The target is topoisomerase II from Alteromonadaceae, and the sequence used may represent a single domain of the enzyme.

Target sequence: MLTYYFSVSLTYEECRVLYLPKNNAVVVIEERGKRIQIPAKNLRPFVSQTGLRGRFRLQVSEDKKLLSLDRVS

Starting binder, a 126-residue nanobody (VHH): QVQLVESGGGLVQAGGSLRLSCAVSGRSLDNGRVGWFRQAPGKEREFVATILWSLGSTLYADSVKGRFTISRDTAKNMVFLQMNSLKIEDTALYYCAVDLALVLNWRDLPKNYAYWGQGTQVTVSS

Here is the predicted structure of the unmutated complex.
């Protein structure tokens, strides 16, 4: 099991990118600099009136399946 | 295969204005972000401004806020940097850069842009 942390700060208007119909994946840069592709659907539940903001914990299996995504602050 | 061609650089007196252009070809920018970076001799490449192609939202380096404006022309696949109130410290080689992955954070880091132009020189004299 691999654990990554990343932070995101998008305005509500910028969150529209999570709903684009063509490509269902986005990229985040985790705290050690690795680029991680995440399905947009996994970030949508965290969108609020103030946008998408916070520090997140991402856990993946060794064969790169997403196991969990949690907001930690 | 993304090609970026910058133009509009030159010699200008301090306090003057220049407009840089970047023509982007080869791939759709629909999910992309186009940025301007600059590099003075002996210094690392530094962020200037970036624009998200789909939404038009912008981010600027603090050193250029209020003086520089990034914009885009979606019909022509072009990005512009309007530079006003130029200072000697703005002297640099200016690059346009594009990233086609929809990166959500750290949008001011050069390593997060996949394709780069050759650069256009801006020289500000006193």
């Amino acid at each position: 099991m691999l654990t990554y942390y990343f932070s995101v700060s998008l305005t509500y208007e910028e969150c529209r990118v999570l709903y684009l119909p063509k490509n269902n994946a986005v990229v985040v840069i985790e705290e050690r600099g690795k680029r991680i592709q995440i399905p947009a659907k996994n970030l949508r539940p965290f969108v609020s009136q103030t946008g998408l903001r916070g520090r997140f914990r991402l856990q993946v299996s060794e064969d790169k399946k997403l196991l969990s995504l949690d907001r930690v602050s | 295969q993304v090609q970026l061609v910058e133009s509009g650089g030159g010699l200008v007196q301090a306090g003057g204005s220049l407009r840089l252009s970047c023509a982007v070809s080869g791939r759709s920018l629909d999910n992309g972000r186009v940025g301007w970076f600059r590099q003075a001799p002996g210094k690392e490449r530094e962020f200037v401004a970036t624009i998200l192609w789909s939404l038009g939202s912008t981010l600027y380096a603090d050193s250029v806020k209020g003086r520089f404006t990034i914009s885009r022309d979606t019909a022509k696949n072009m990005v512009f940097l309007q530079m006003n109130s130029l200072k000697i410290e703005d002297t640099a080689l200016y690059y346009c850069a594009v990233d086609l992955a929809l990166v959500l954070n750290w949008r001011d880091l050069p390593k997060n842009y996949a394709y780069w132009g050759q650069g256009t020189q801006v020289t500000v004299s006193s």

Residues are numbered sequentially along each chain, without an antibody numbering scheme. The site on the target comprises strand residues (Phe6 to Val8, Leu10, Ala25 to Ile29, Gly33, Arg35), helical residues (Glu13, Glu14, Arg16 to Leu18, Leu43) and the loop residues Leu20 and Asn23.

In the starting binder, CDR3 residues Leu102 and Leu104 form backbone hydrogen bonds with target Val27, while Asp99 and Arg107 form salt bridges with target Arg35 and Glu14, respectively. Leu55 of CDR2 rests on the target's helix. All structures and binding outcomes here are computed predictions, not measurements. Each trial applies one or more swaps to the baseline, the best design up to that point.

## Trial 1

L55V, V103S and A114S together give a predicted tie with the baseline. Binder Leu55 touches target Glu14, Arg16 and Val17, whereas Val55 meets Glu13, and Ser103 gives up most of valine's packing against target Val27 and Ile29. New contacts from binder Leu52 to target Val17 and binder Ser57 to target Glu14 may compensate. The swaps are not kept.

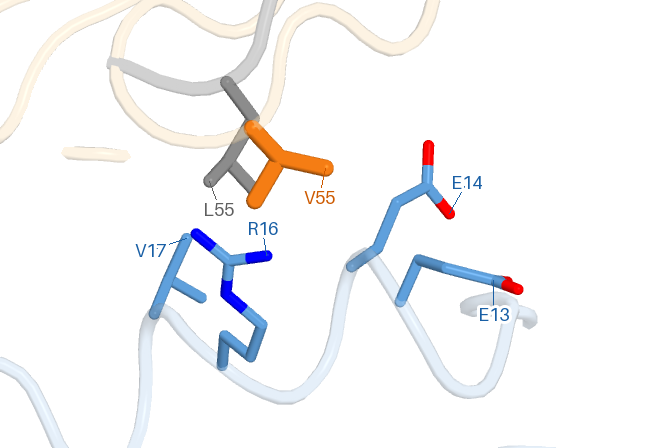
L55V, with the old side chain in gray, the new one in orange and target Glu13, Glu14, Arg16 and Val17 in blue. Each close-up shows one of several predicted models, with close polar atoms joined by dashes; a bond that most other predictions lack is treated as absent in the text.

## Trial 2

Following N31D, A101Y and L104I, the target is expected to be bound less well than by the baseline. Binder positions 31 and 101 only graze the target before and after. Ile104 retains leucine's backbone pairing and hydrophobic partners and adds target Val8, so the contacts do not explain the decline.

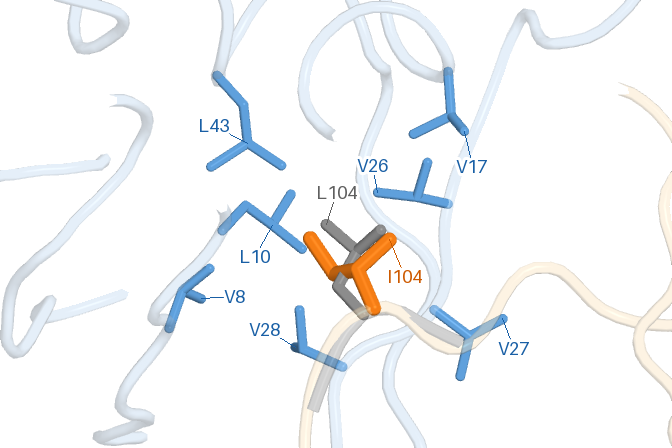
L104I among target Val8, Leu10 and Val26 to Val28.

## Trial 3

With L55K, D99E and V103P, modelled binding suffers greatly. No reliable placement of the binder emerges. Binder Val103 lies against target Val27 and Ile29 within the backbone-paired stretch, which proline could distort, although the swaps at the helix contact and the salt bridge may also contribute.

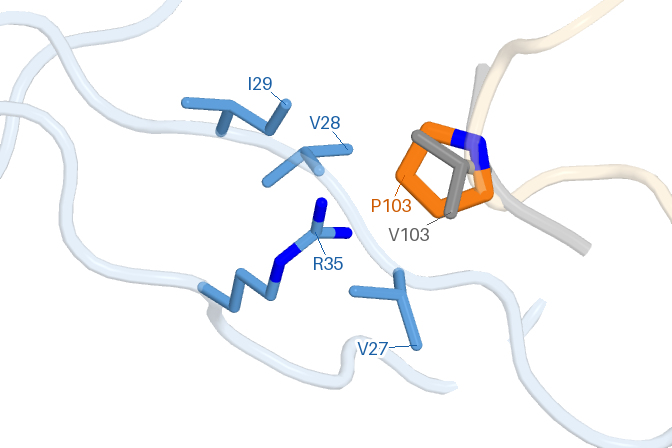
V103P beside target Val27, Val28, Ile29 and Arg35.

## Trial 4

The affinity of the D99G, L104A variant is estimated to be far lower than that of the baseline, and its bound geometry is uncertain. Glycine cannot form the salt bridge to target Arg35, and alanine is probably too short to replace leucine against target Leu10, Val26 and Val28. The two effects cannot be separated.

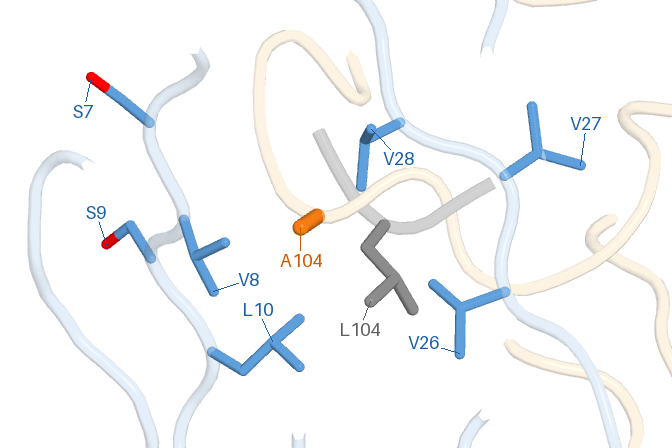
L104A with target Ser7 to Leu10 and Val26 to Val28.

## Trial 5

Predicted engagement of the target by the N105Y variant wanes sharply, leaving no well-defined complex. Binder Asn105 hydrogen-bonds to the backbone of target Ser7 and Ile29. Its compact amide suits bridging these strands, whereas a tyrosine ring probably neither fits the space nor reproduces the bonds.

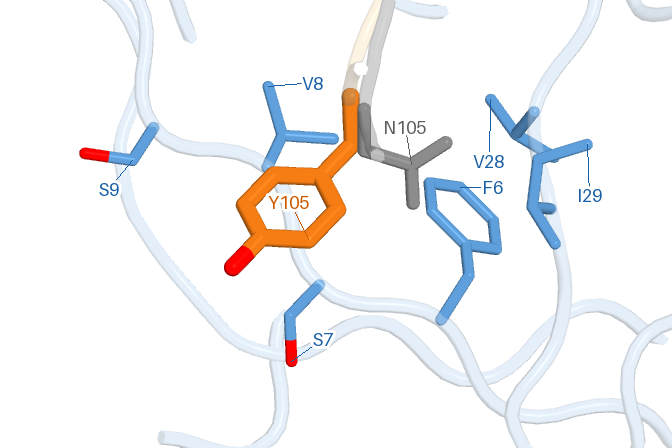
N105Y near target Phe6 to Ser9, Val28 and Ile29.

## Trial 6

For L55V with A114D versus the baseline, the predicted advantage goes to the variant. Of leucine's partners on the target helix, Val55 retains Arg16. Binder Leu52 gains target Val17 and binder Ser57 hydrogen-bonds to target Glu14, although the salt bridge from binder Asp99 is lost.

The same gains appear in trial 1, suggesting that a shorter residue 55 lets its CDR2 neighbours approach the helix. That trial is only a tie, however, and binder residue 114 has no stable contact as alanine or aspartate, so neither swap can be credited alone. Both are carried forward.

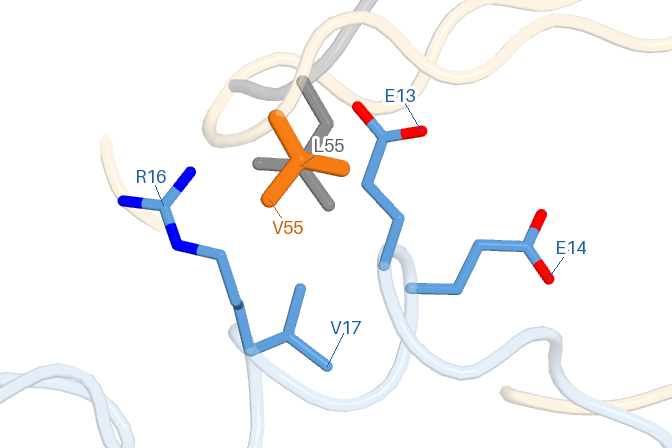
L55V against target Glu13, Glu14, Arg16 and Val17.

## Trial 7

Following W106G, the target is expected to be bound better than by the baseline. Binder Trp106 leans on target Ile29, and glycine forfeits that contact, while binder Val55 gains target Glu14 and binder Asn105 gains target Val28. Less bulk or greater backbone freedom may let CDR3 settle more closely. W106G joins the baseline.

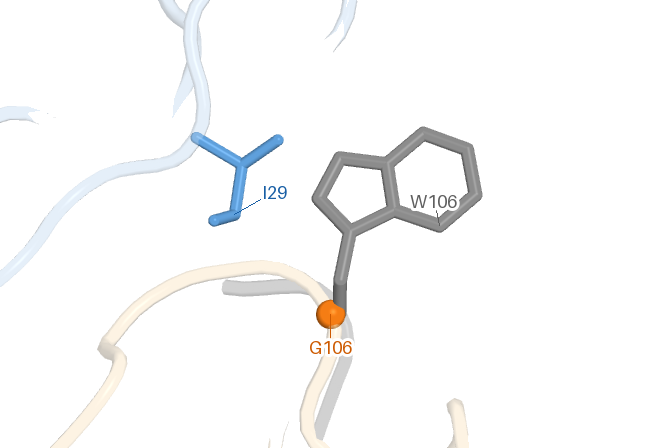
W106G next to target Ile29.

## Trial 8

With L52R and V103T, computed binding suffers heavily. Binder Leu52 covers target Glu14 and Val17, but Arg52 reaches only Val17 and forms no salt bridge. Thr103 keeps target Val27 and loses Ile29. Packing also lapses at binder Val55, Leu102 and Asn105, suggesting a wider shift of the interface.

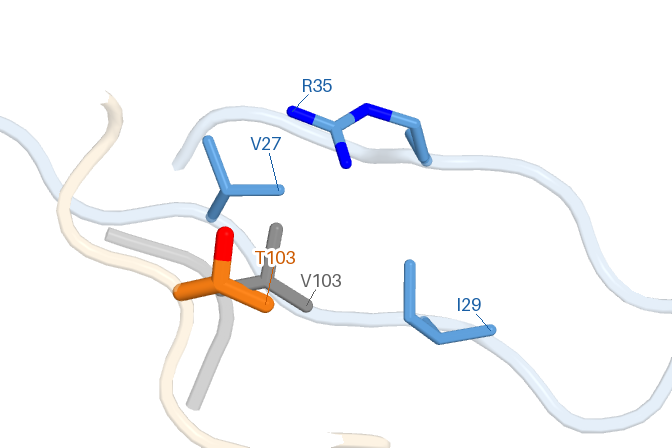
V103T with target Val27, Ile29 and Arg35.

## Trial 9

The A101V, V103K, L104F variant has an estimated affinity far below that of the baseline. It cannot be positioned with confidence, so its contacts are unknown. Lysine brings charge to target Val27 and Ile29, near the positive Arg35, and phenylalanine may overfill the space occupied by binder Leu104. Any of the swaps could contribute.

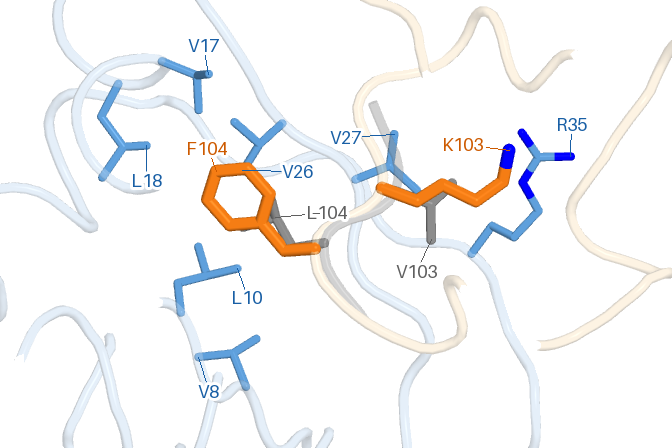
L104F and V103K amid target Val8, Leu10, Val17, Leu18, Val26, Val27 and Arg35.

## Trial 10

Modelled engagement by the L52R variant weakens greatly. Leucine's packing against target Glu14 and Val17 gives way to an arginine with no lasting contact, and binder Val55 also loses Glu14. In this background, the swap appears to surrender a hydrophobic contact without gaining a charge pair.

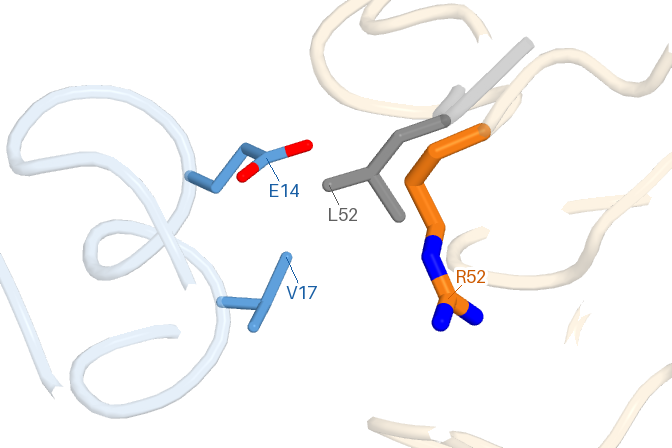
L52R beside target Glu14 and Val17.

## Trial 11

For L52R with D108Y, the prediction favors the baseline by a wide margin. Arg52 touches target Val17 but not Glu14, and binder Val55 parts from target Glu13 and Glu14. Binder residue 108 makes no steady contact in either form, and tyrosine there offers no evident rescue.

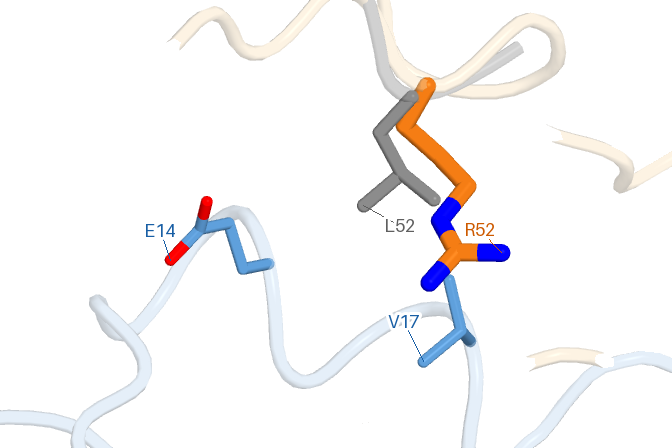
L52R shown with target Glu14 and Val17.

## Trial 12

Following L52R, S54A and V103T, the target is predicted to be bound worse than by the baseline. Thr103 preserves valine's packing, but binder residues 52 and 55 again lose target Glu14. The deficit is smaller than in trial 8, which differs only in lacking S54A. Since residue 54 merely brushes the target as serine or alanine, the reason is unclear.

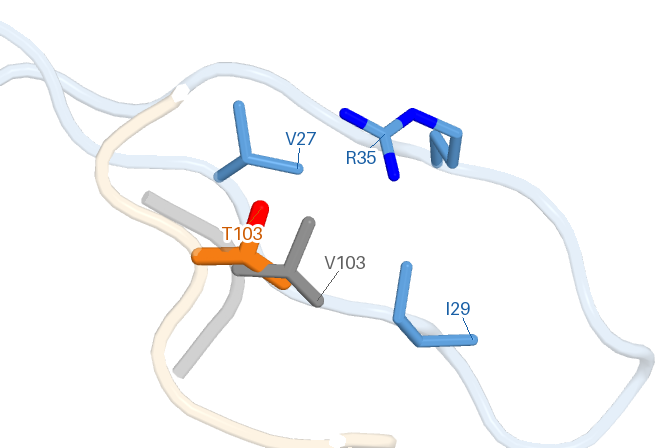
V103T near target Val27, Ile29 and Arg35.

## Trial 13

With L52R, V103T and D108Y, predicted binding suffers severely. Thr103 still rests on target Val27 and Ile29, and Tyr108 finds no stable partner. Binder residues 52 and 55 once more disengage from target Glu14, a recurring loss that plausibly underlies the decline.

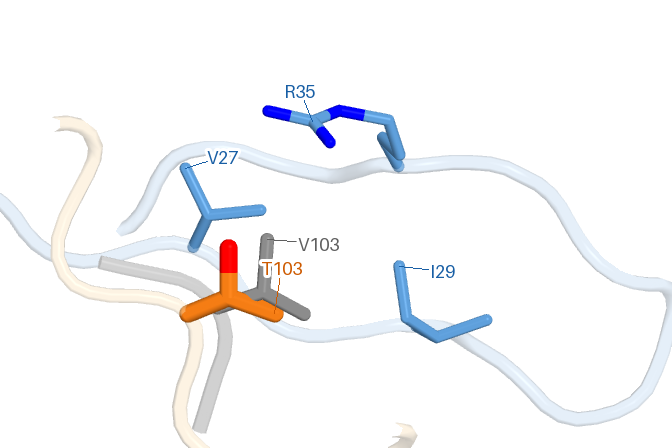
V103T alongside target Val27, Ile29 and Arg35.

## Trial 14

The affinity of the N31I, L52R, V103T variant is estimated to be higher than that of the baseline. Arg52 now both packs against target Glu14 and forms a salt bridge with it, while binder Val55 keeps its own contact there. Thr103 retains target Val27 and Ile29, binder Ala101 gains Val27, and binder Asn112 adds a backbone hydrogen bond to target Arg35.

Only N31I separates this variant from trial 8, so that swap accounts for the reversal in this background. Binder Asn31 skims target Leu20, Lys22 and Asn23, whereas Ile31 has no persistent contact. The effect is therefore probably indirect, perhaps a repositioning that lets Arg52 reach the carboxylate. All three swaps are carried forward.

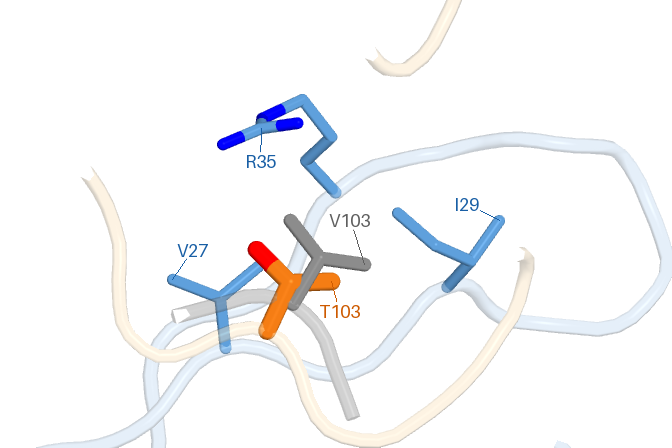
V103T facing target Val27, Ile29 and Arg35.

## Trial 15

Computed engagement by the S57K, T103S, K111V variant falls steeply, and no dependable complex is obtained. In the baseline, Ser57 hydrogen-bonds to target Glu14, Thr103 covers target Val27 and Ile29, and Lys111 bonds to the backbone of target Gly33. Each swap endangers one of these interactions, and their shares are unresolved.

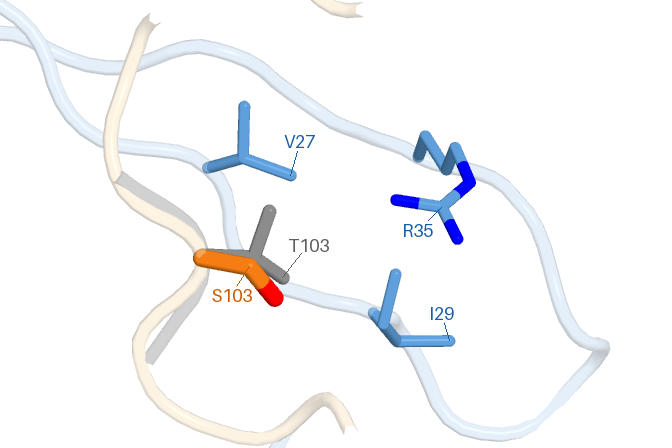
T103S with target Val27, Ile29 and Arg35.

## Trial 16

For L104V with K111Q, a large predicted advantage lies with the baseline. Binder Leu104 reaches target Val8, Leu10, Val26 and Val28, whereas the shorter valine keeps only Val26 and the backbone pairing. Gln111 loses the bond to target Gly33. An underfilled hydrophobic patch is a likely cause, though neither swap is tested alone.

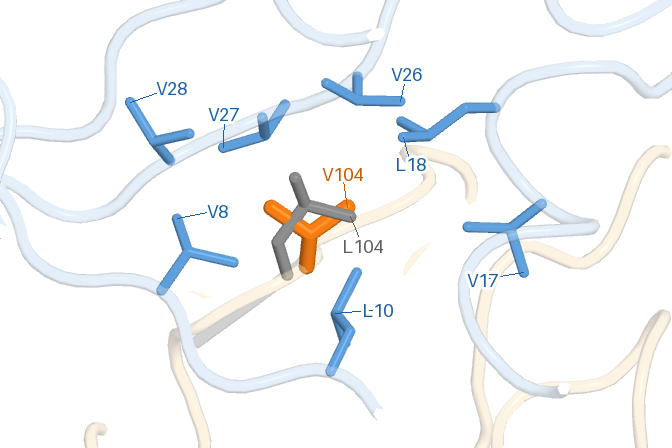
L104V among target Val8, Leu10 and Val26 to Val28.

## Final design

The best design is that of trial 14. It carries N31I, L52R, L55V, V103T, W106G and A114D, has a confidently modelled interface, and is predicted to bind far better than the starting nanobody.

Final sequence: QVQLVESGGGLVQAGGSLRLSCAVSGRSLDIGRVGWFRQAPGKEREFVATIRWSVGSTLYADSVKGRFTISRDTAKNMVFLQMNSLKIEDTALYYCAVDLALTLNGRDLPKNYDYWGQGTQVTVSS

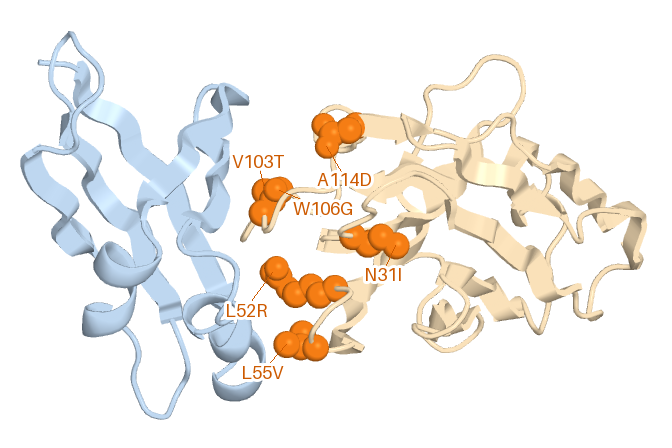
The whole final complex, with the target in pale blue, the binder in pale orange and side chains that differ from the start as orange spheres.

The predictions favor a CDR3 that pairs its backbone with target Val27 through Leu102 and Leu104 and covers the surrounding hydrophobic surface. They favor leucine at binder position 104, valine or threonine at 103, and asparagine at 105 to bond with the backbone of target Ser7 and Ile29. Glycine is preferred to tryptophan at 106. At the edge, binder Lys111 bonds to target Gly33, while binder Asn112 and Asp99, whose salt bridge is present again in the final model, engage target Arg35.

On the helix, the favored arrangement surrounds target Glu14 with binder Arg52, Val55, Ser57 and Arg107, combining salt bridges, packing and hydrogen bonding. Arginine at 52 is favored only alongside Ile31, and leucine fares better otherwise. The predictions argue against tyrosine at binder position 105 and, less certainly because the swaps occur in combination, against proline or lysine at 103 and any of the tested replacements for Leu104.